# Designing a minibinder for a hydrogenase maturation protease

The target is a bacterial hydrogenase maturation protease.

Target sequence: MAGILREPTCLVGVGHILRRDDGFGPWIAGAVRPGLSGTKVRVIDAEDVPENFVPVIARADCRNVVFVDAVTAEGPPGSVVFGPLADFGEVESSSTHHLALSLSGKFLEAAGKRVFLLGVVPADLGFGSGLTAAVARTATALRDLILRSAAPPSD

Starting binder: MFEEVFKSFDEFIKEYGYERIRVEVREKRRGNRNLQIRTLYYRPRDSDNSEAPLHIRLIWRVE

Backbone model:
């Protein structure tokens, strides 16, 4: 992750905080933002409208874009997927939400960005706030990984 | 890049108190690209083993 997060990067949280685990992306964005001050990582909480931020991201001084989202994929709740966003559409996810990100990702790639997806498998997408236990445990681990990976090499 | 990402997740999760219990590798052709899908399975090192394993799946292009 350091090979990505030590370069200029837009970390973009995607999702709806009132849909339980669909709030995973916004949760990560809020949790990491204070610790990323002074790093090369710009945090964007896009809520459930990532397409509205595509122009801002395209013009930003960032090489990498990492979308953070809850995705439909194989594995139990709390499972993680990571890789270039363009490679996920027919491999891991059939969600219409992911298809919307795929279009945004293609635009950003055409603008010269490297675009990645960091996804979690949700347990519950019903109405309500807060992450389920399985997703919350994963989110806490990923928060710490992101913070460590983005930190400049110190001593 | 792919091996650096793999090592980042693997080393961090182990430091977070997990142990890796299995690695699966699948390859898939997509158009002119070959993809590697690497699934890493972890269990908390000090648990009573009642928790479901943590899965980390990495998708990367292989030239």
């Amino acid at each position: 992750m350091a090979g990505i997060l030590r370069e200029p990067t837009c970390l973009v949280g995607v999702g709806h905080i009132l849909r339980r685990d669909d709030g995973f992306g916004p949760w990560i964005a809020g949790a990491v933002r204070p610790g990323l001050s002074g790093t090369k990582v710009r945090v964007i909480d896009a809520e459930d409208v990532p397409e509205n931020f595509v122009p801002v991201i395209a013009r930003a001084d960032c090489r990498n874009v990492v979308f953070v989202d809850a995705v439909t994929a194989e594995g139990p709740p709390g499972s993680v997927v990571f890789g270039p966003l363009a490679d996920f559409g027919e491999v891991e996810s059939s969600s219409t939400h992911h298809l919307a990100l795929s279009l945004s990702g293609k635009f950003l790639e055409a603008a010269g960005k490297r675009v990645f997806l960091l996804g979690v498998v949700p347990a519950d997408l019903g109405f309500g706030s807060g992450l389920t236990a399985a997703v919350a445990r994963t989110a806490t681990a990923l928060r710490d990984l992101i913070l460590r990976s983005a930190a400049p090499p110190s001593d | 890049m792919f091996e650096e990402v793999f090592k980042s997740f693997d080393e961090f999760i182990k430091e977070y108190g997990y142990e890796r219990i299995r690695v699966e590798v699948r390859e898939k052709r997509r158009g002119n690209r070959n993809l590697q899908i690497r699934t890493l399975y972890y269990r908390p090192r000090d648990s009573d083993n009642s928790e479901a394993p943590l899965h980390i799946r990495l998708i990367w292009r292989v030239e």

All the structures here, and the effects judged from their interfaces, are computed predictions rather than measurements.

## The binder's third strand

The first mutant changes L to R at position 58 and is predicted to bind much more weakly than the starting design, our initial baseline. L58, in the binder's third strand, rests against the target's F82, whereas the arginine cannot be placed reliably. A long, charged side chain probably suits this hydrophobic spot poorly.

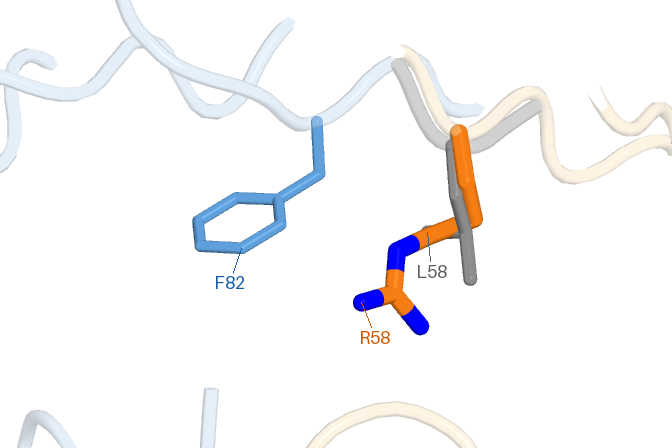
L to R at position 58 beside target F82, with the old side chain in gray, the new one in orange and the target in blue. The close-ups each come from a single predicted structure, whose polar contacts are dashed; the text counts only contacts that most of the models share.

Changing L to V at position 58 is expected to help, and this mutant becomes the baseline. Valine only grazes target F82, but binder V5, P44 and L54 gain contacts while H55 and W60 lose some. Valine favors strands, so the benefit may come from how the whole strand settles.

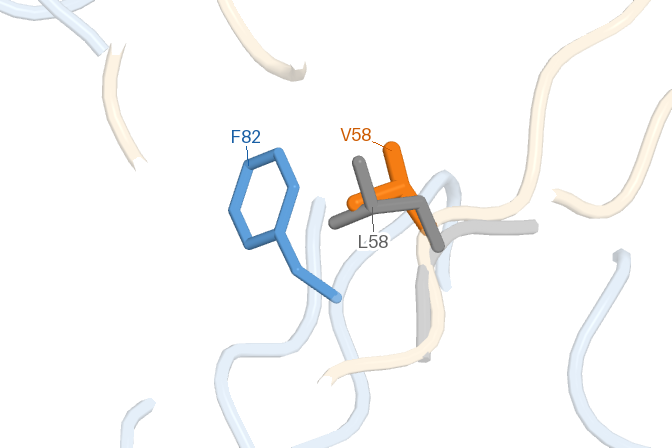
L to V at position 58, beside target F82.

Pairing A to S at position 52 with R to N at position 57 is expected to hurt badly. In the binder's loop, S52 moves against target P76. N57 keeps the backbone hydrogen bonds to target V80 and F82 but loses arginine's salt bridge to E74. That loss may contribute, though the two edits cannot be separated.

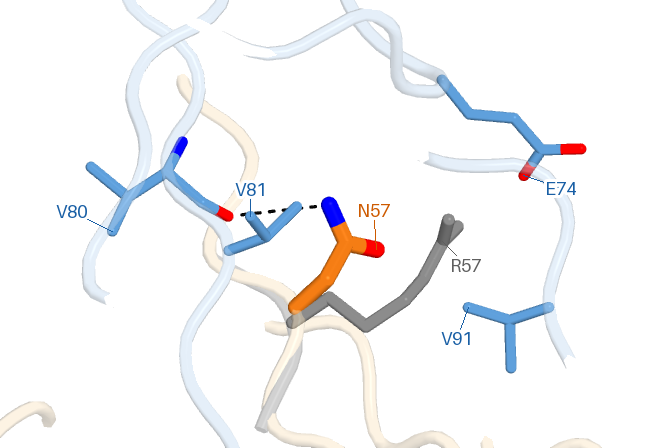
R to N at position 57, with target E74, V80, V81 and V91.

## The helix and the target's acidic patch

The next mutant combines F to H at position 9, E to D at position 15 and K to M at position 28. It is predicted to bind far more weakly. On the binder's helix, F9 touches target M1, F82 and L145, while the more polar histidine keeps only M1. The shorter D15 loses the salt bridge to target R148, and M28, in the first strand, loses a hydrogen bond to the backbone of target E90. Any of these could matter.

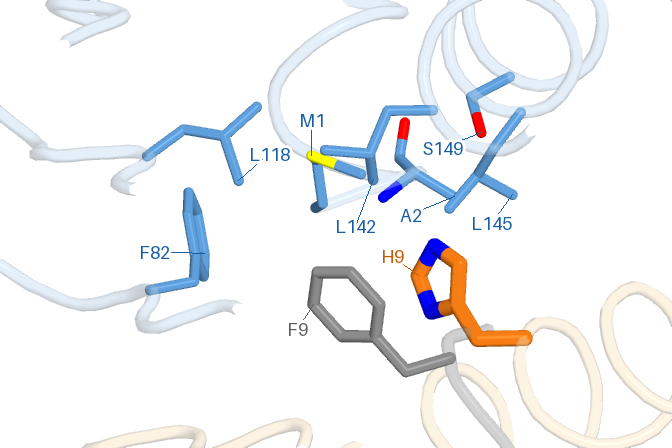
F to H at position 9, among target residues including M1, F82, L118 and L145.

Editing R to N at position 61 is expected to hurt. This third-strand arginine lies against target D87 and forms a salt bridge with it. Asparagine makes no lasting contact, probably because it has neither the reach nor the charge.

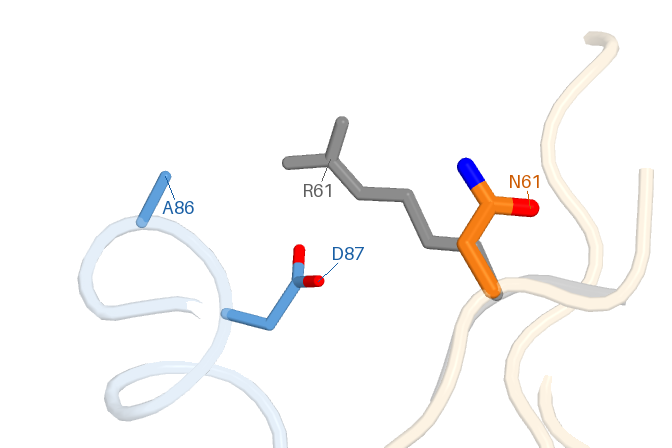
R to N at position 61, near target A86 and D87.

## The paired strands and their surroundings

With A to P at position 52, H to L at position 55 and R to K at position 57, the binder is predicted to bind more tightly, and all three edits enter the baseline. P52 only brushes target P76, as alanine did. L55 adds packing against target E74, while K57 keeps the salt bridge to E74 and also leans on V81 and V91. The backbone hydrogen bonds between the strands persist. Extra packing is a plausible cause, but no single edit can take the credit.

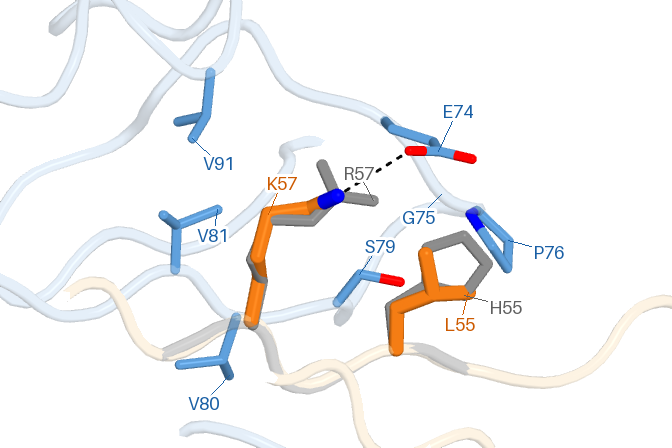
R to K at position 57 and H to L at position 55, with target E74, G75, V80, V81 and V91.

Together, S to E at position 8, R to K at position 33 and L to I at position 54 are expected to hurt considerably. In the helix, E8 hydrogen-bonds to the backbone of target M1 and A2, while binder E4 loses those same bonds. K33, in the second strand, gives up the salt bridge to target D87, and I54 loses leucine's packing on target P76 and G78. The cost could be spread over several sites.

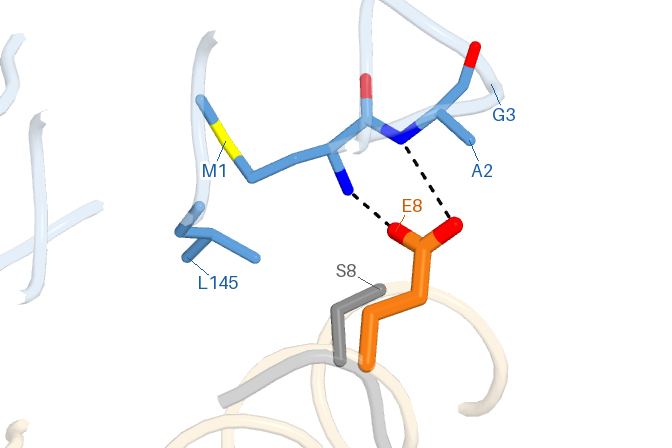
S to E at position 8, with target M1, A2, G3 and L145.

A mutant with only L to I at position 54 is predicted to bind more weakly. Leucine sits against P76 and G78 of the target, which isoleucine merely skims. The two side chains are the same size, so branching next to the backbone is the likely problem.

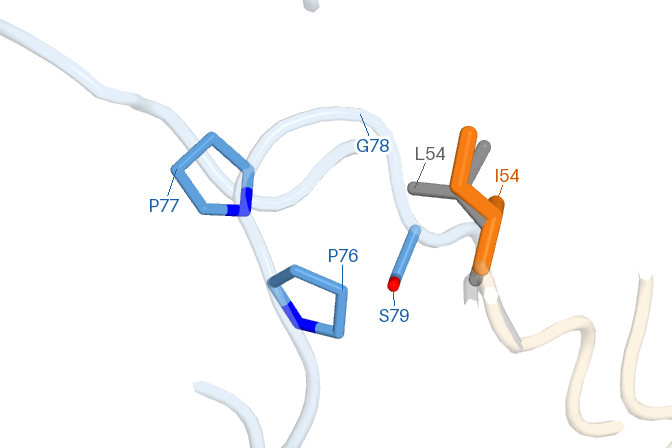
L to I at position 54, beside target P76, P77, G78 and S79.

## The helix face

Changing F to A at position 12 and Y to Q at position 16 is expected to help, and both edits join the baseline. A12 still touches target A141 and L145 but lets go of D144 and R148. Q16 keeps the packing on target T140 and A141 and adds a backbone hydrogen bond to R137. Binder F9 now also reaches target L118 and L142, and binder S8 reaches L145. Shedding two bulky rings may let the helix sit closer.

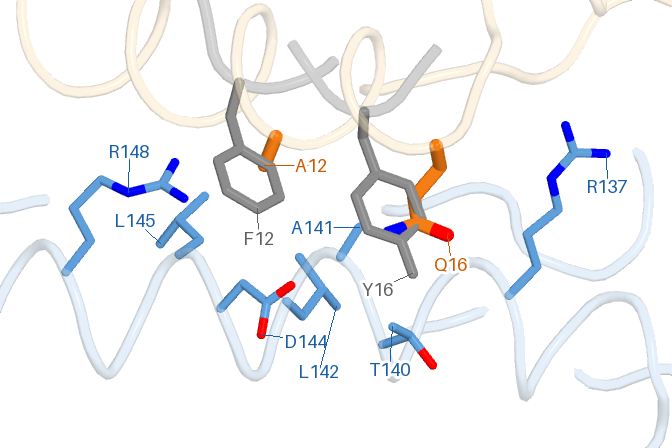
Y to Q at position 16 and F to A at position 12, facing target residues including R137, T140, A141 and L145.

Combining F to I at position 9 with L to I at position 54 gives a mutant predicted to bind more weakly. The F9 ring nestles among target M1, F82, L118, L142 and L145, whereas isoleucine scarcely reaches even L145. I54 also loosens its hold on target G78 and S79. Since that edit was already unfavorable alone, the share due to position 9 is uncertain.

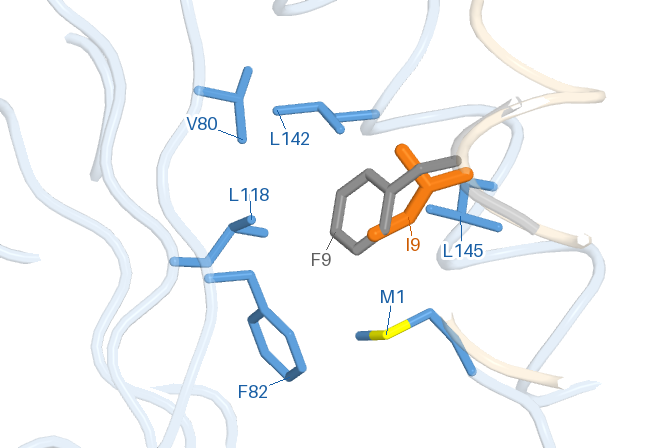
F to I at position 9, with target M1, F82, L118, L142 and L145.

The pair S to P at position 8 and L to T at position 35 is expected to hurt a great deal. Proline loses serine's hydrogen bond to the backbone of target M1 and may distort the helix, where binder E4 also loses contacts. In the second strand, the smaller threonine gives up leucine's packing on target D87 and E90. Either edit could be responsible.

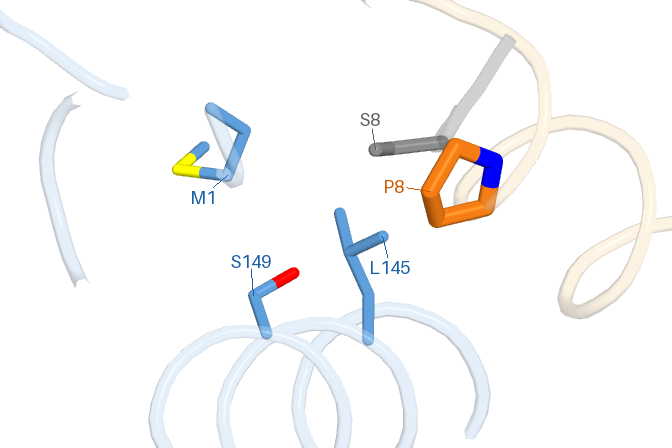
S to P at position 8, near target M1, L145 and S149.

Another mutant carries F to I at position 9, R to K at position 33 and L to I at position 54, and is predicted to bind much more weakly. I9 again loses the ring's hydrophobic contacts, and I54 shifts toward target P76. The drop exceeds that of the two isoleucines alone, suggesting that position 33 prefers arginine. Lysine keeps the salt bridge to target D87 here, so that contact does not explain why.

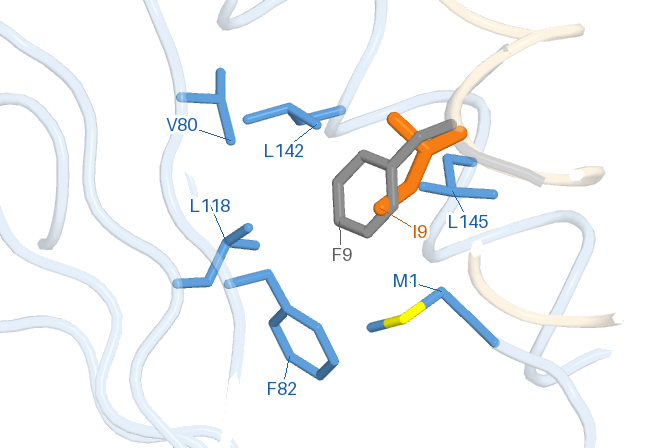
F to I at position 9, surrounded by target M1, V80, F82, L118, L142 and L145.

With F to N at position 9 and K to R at position 28, the binder is predicted to bind far more weakly. R28 preserves the hydrogen bond to the backbone of target E90, but the small, polar N9 keeps only glancing contact with target M1 and L145. Emptying the hydrophobic pocket looks the likelier cause, although the edits come together.

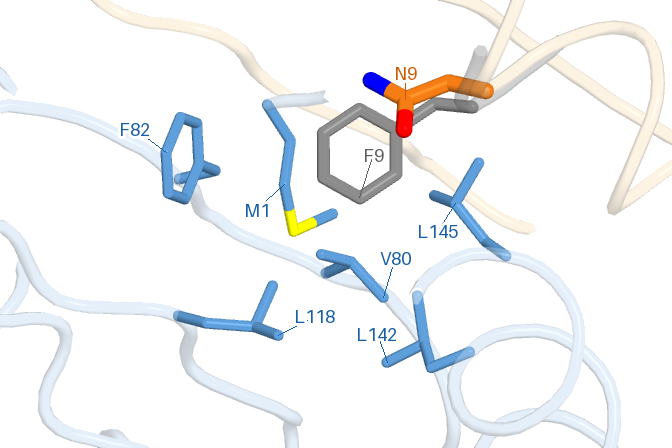
F to N at position 9, with target M1, F82, L118, L142 and L145.

## Along the helix and the neighboring strand

Editing F to Y at position 2 is expected to make little difference, and the baseline stays. Neither ring holds a contact with the target from this end of the helix, so the added hydroxyl appears to have nothing to engage.

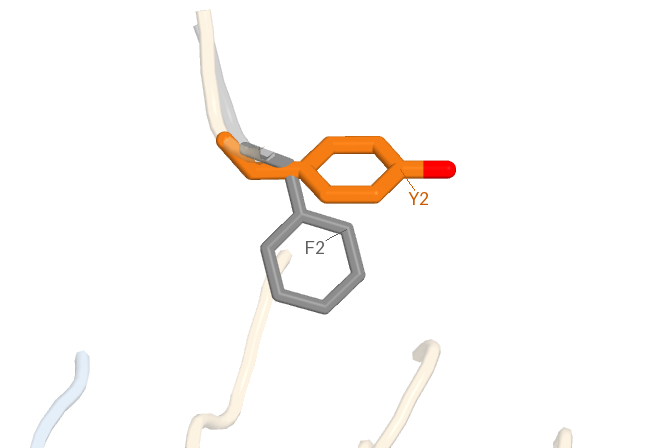
F to Y at position 2, with no target residue close enough to draw.

The combination of I to V at position 13, Q to M at position 16 and P to V at position 52 is expected to hurt. V13 loses a faint contact with target A141. M16 lies against target R137, T138 and A141 but lacks the hydrogen bond to R137, while V52 gains packing on target P76. Binder A12 and Y18 also lose contacts, hinting that the helix sits less snugly.

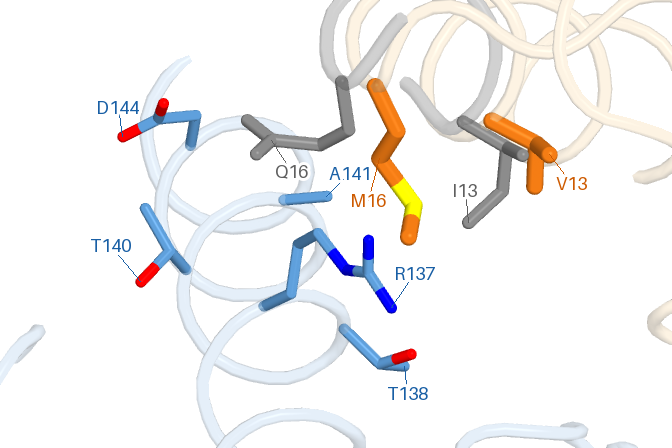
Q to M at position 16 and I to V at position 13, with target R137, T138, T140, A141 and D144.

On its own, S to E at position 8 leaves predicted binding about the same and is not kept. E8 hydrogen-bonds to the backbone of target A2 as well as M1, but binder E4 loses its bonds to both. One glutamate seems simply to take over from the other.

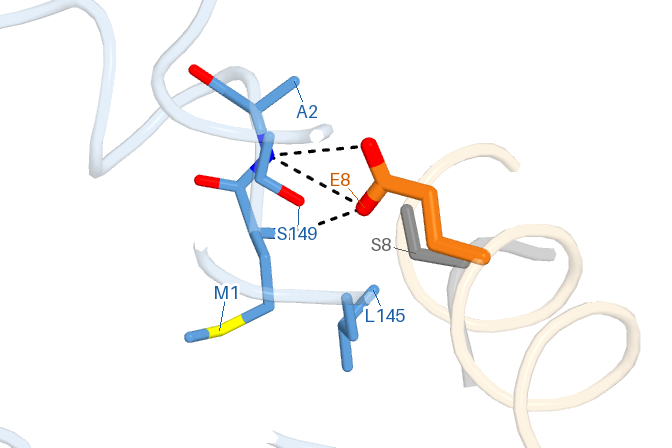
S to E at position 8, beside target M1, A2, L145 and S149.

Changing K to A at position 57 and I to L at position 59 is expected neither to help nor to hurt, so the baseline stands. The binder shifts, and these positions lose the salt bridge to target E74, the backbone bonds to V80 and F82, and packing around V91. Binder F9 and L55 gain contacts that may compensate, but the even outcome is not clearly explained.

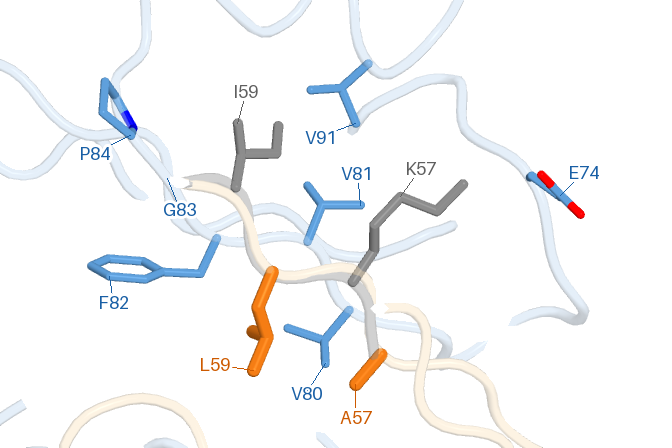
I to L at position 59 and K to A at position 57, with target residues including E74, V80, F82 and V91.

## What this target wants

The best design overall is: MFEEVFKSFDEAIKEQGYERIRVEVREKRRGNRNLQIRTLYYRPRDSDNSEPPLLIKVIWRVE

It carries A12, Q16, P52, L55, K57 and V58, and is predicted to bind much more tightly than the start, with a confidently modelled interface.

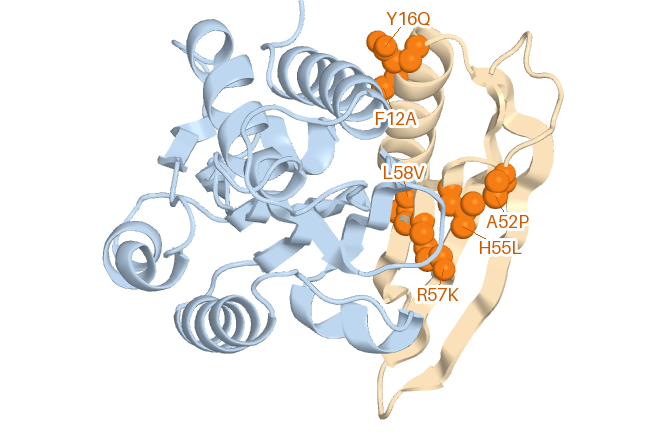
The whole final complex, with the target in pale blue, the binder in pale orange and the side chains that differ from the start as orange spheres.

On the binder's helix, the predictions favor phenylalanine at position 9, filling the pocket formed by target M1, F82, L118, L142 and L145. Every mutant replacing it fares worse, though each carries other edits too. A small residue at 12 with glutamine at 16 is preferred to two aromatic rings. Binder E4 and S8 hydrogen-bond to the target's N-terminal backbone, and binder E15 pairs with target R148.

In the third strand, the favored design pairs its backbone with target V80 and F82, with leucines at 54 and 55 and a compact valine at 58. Binder K57 and I59 add contacts, although a shifted pose tolerates replacing both. Near the target's acidic D87 and E90, the predictions favor long, positive side chains, especially binder R33 and R61, with K28 and R30 alongside.

They argue against arginine at binder position 58, isoleucine at 54 and asparagine at 61. Proline at 8, threonine at 35 and asparagine at 57 also deserve caution, though they appear only in combined edits.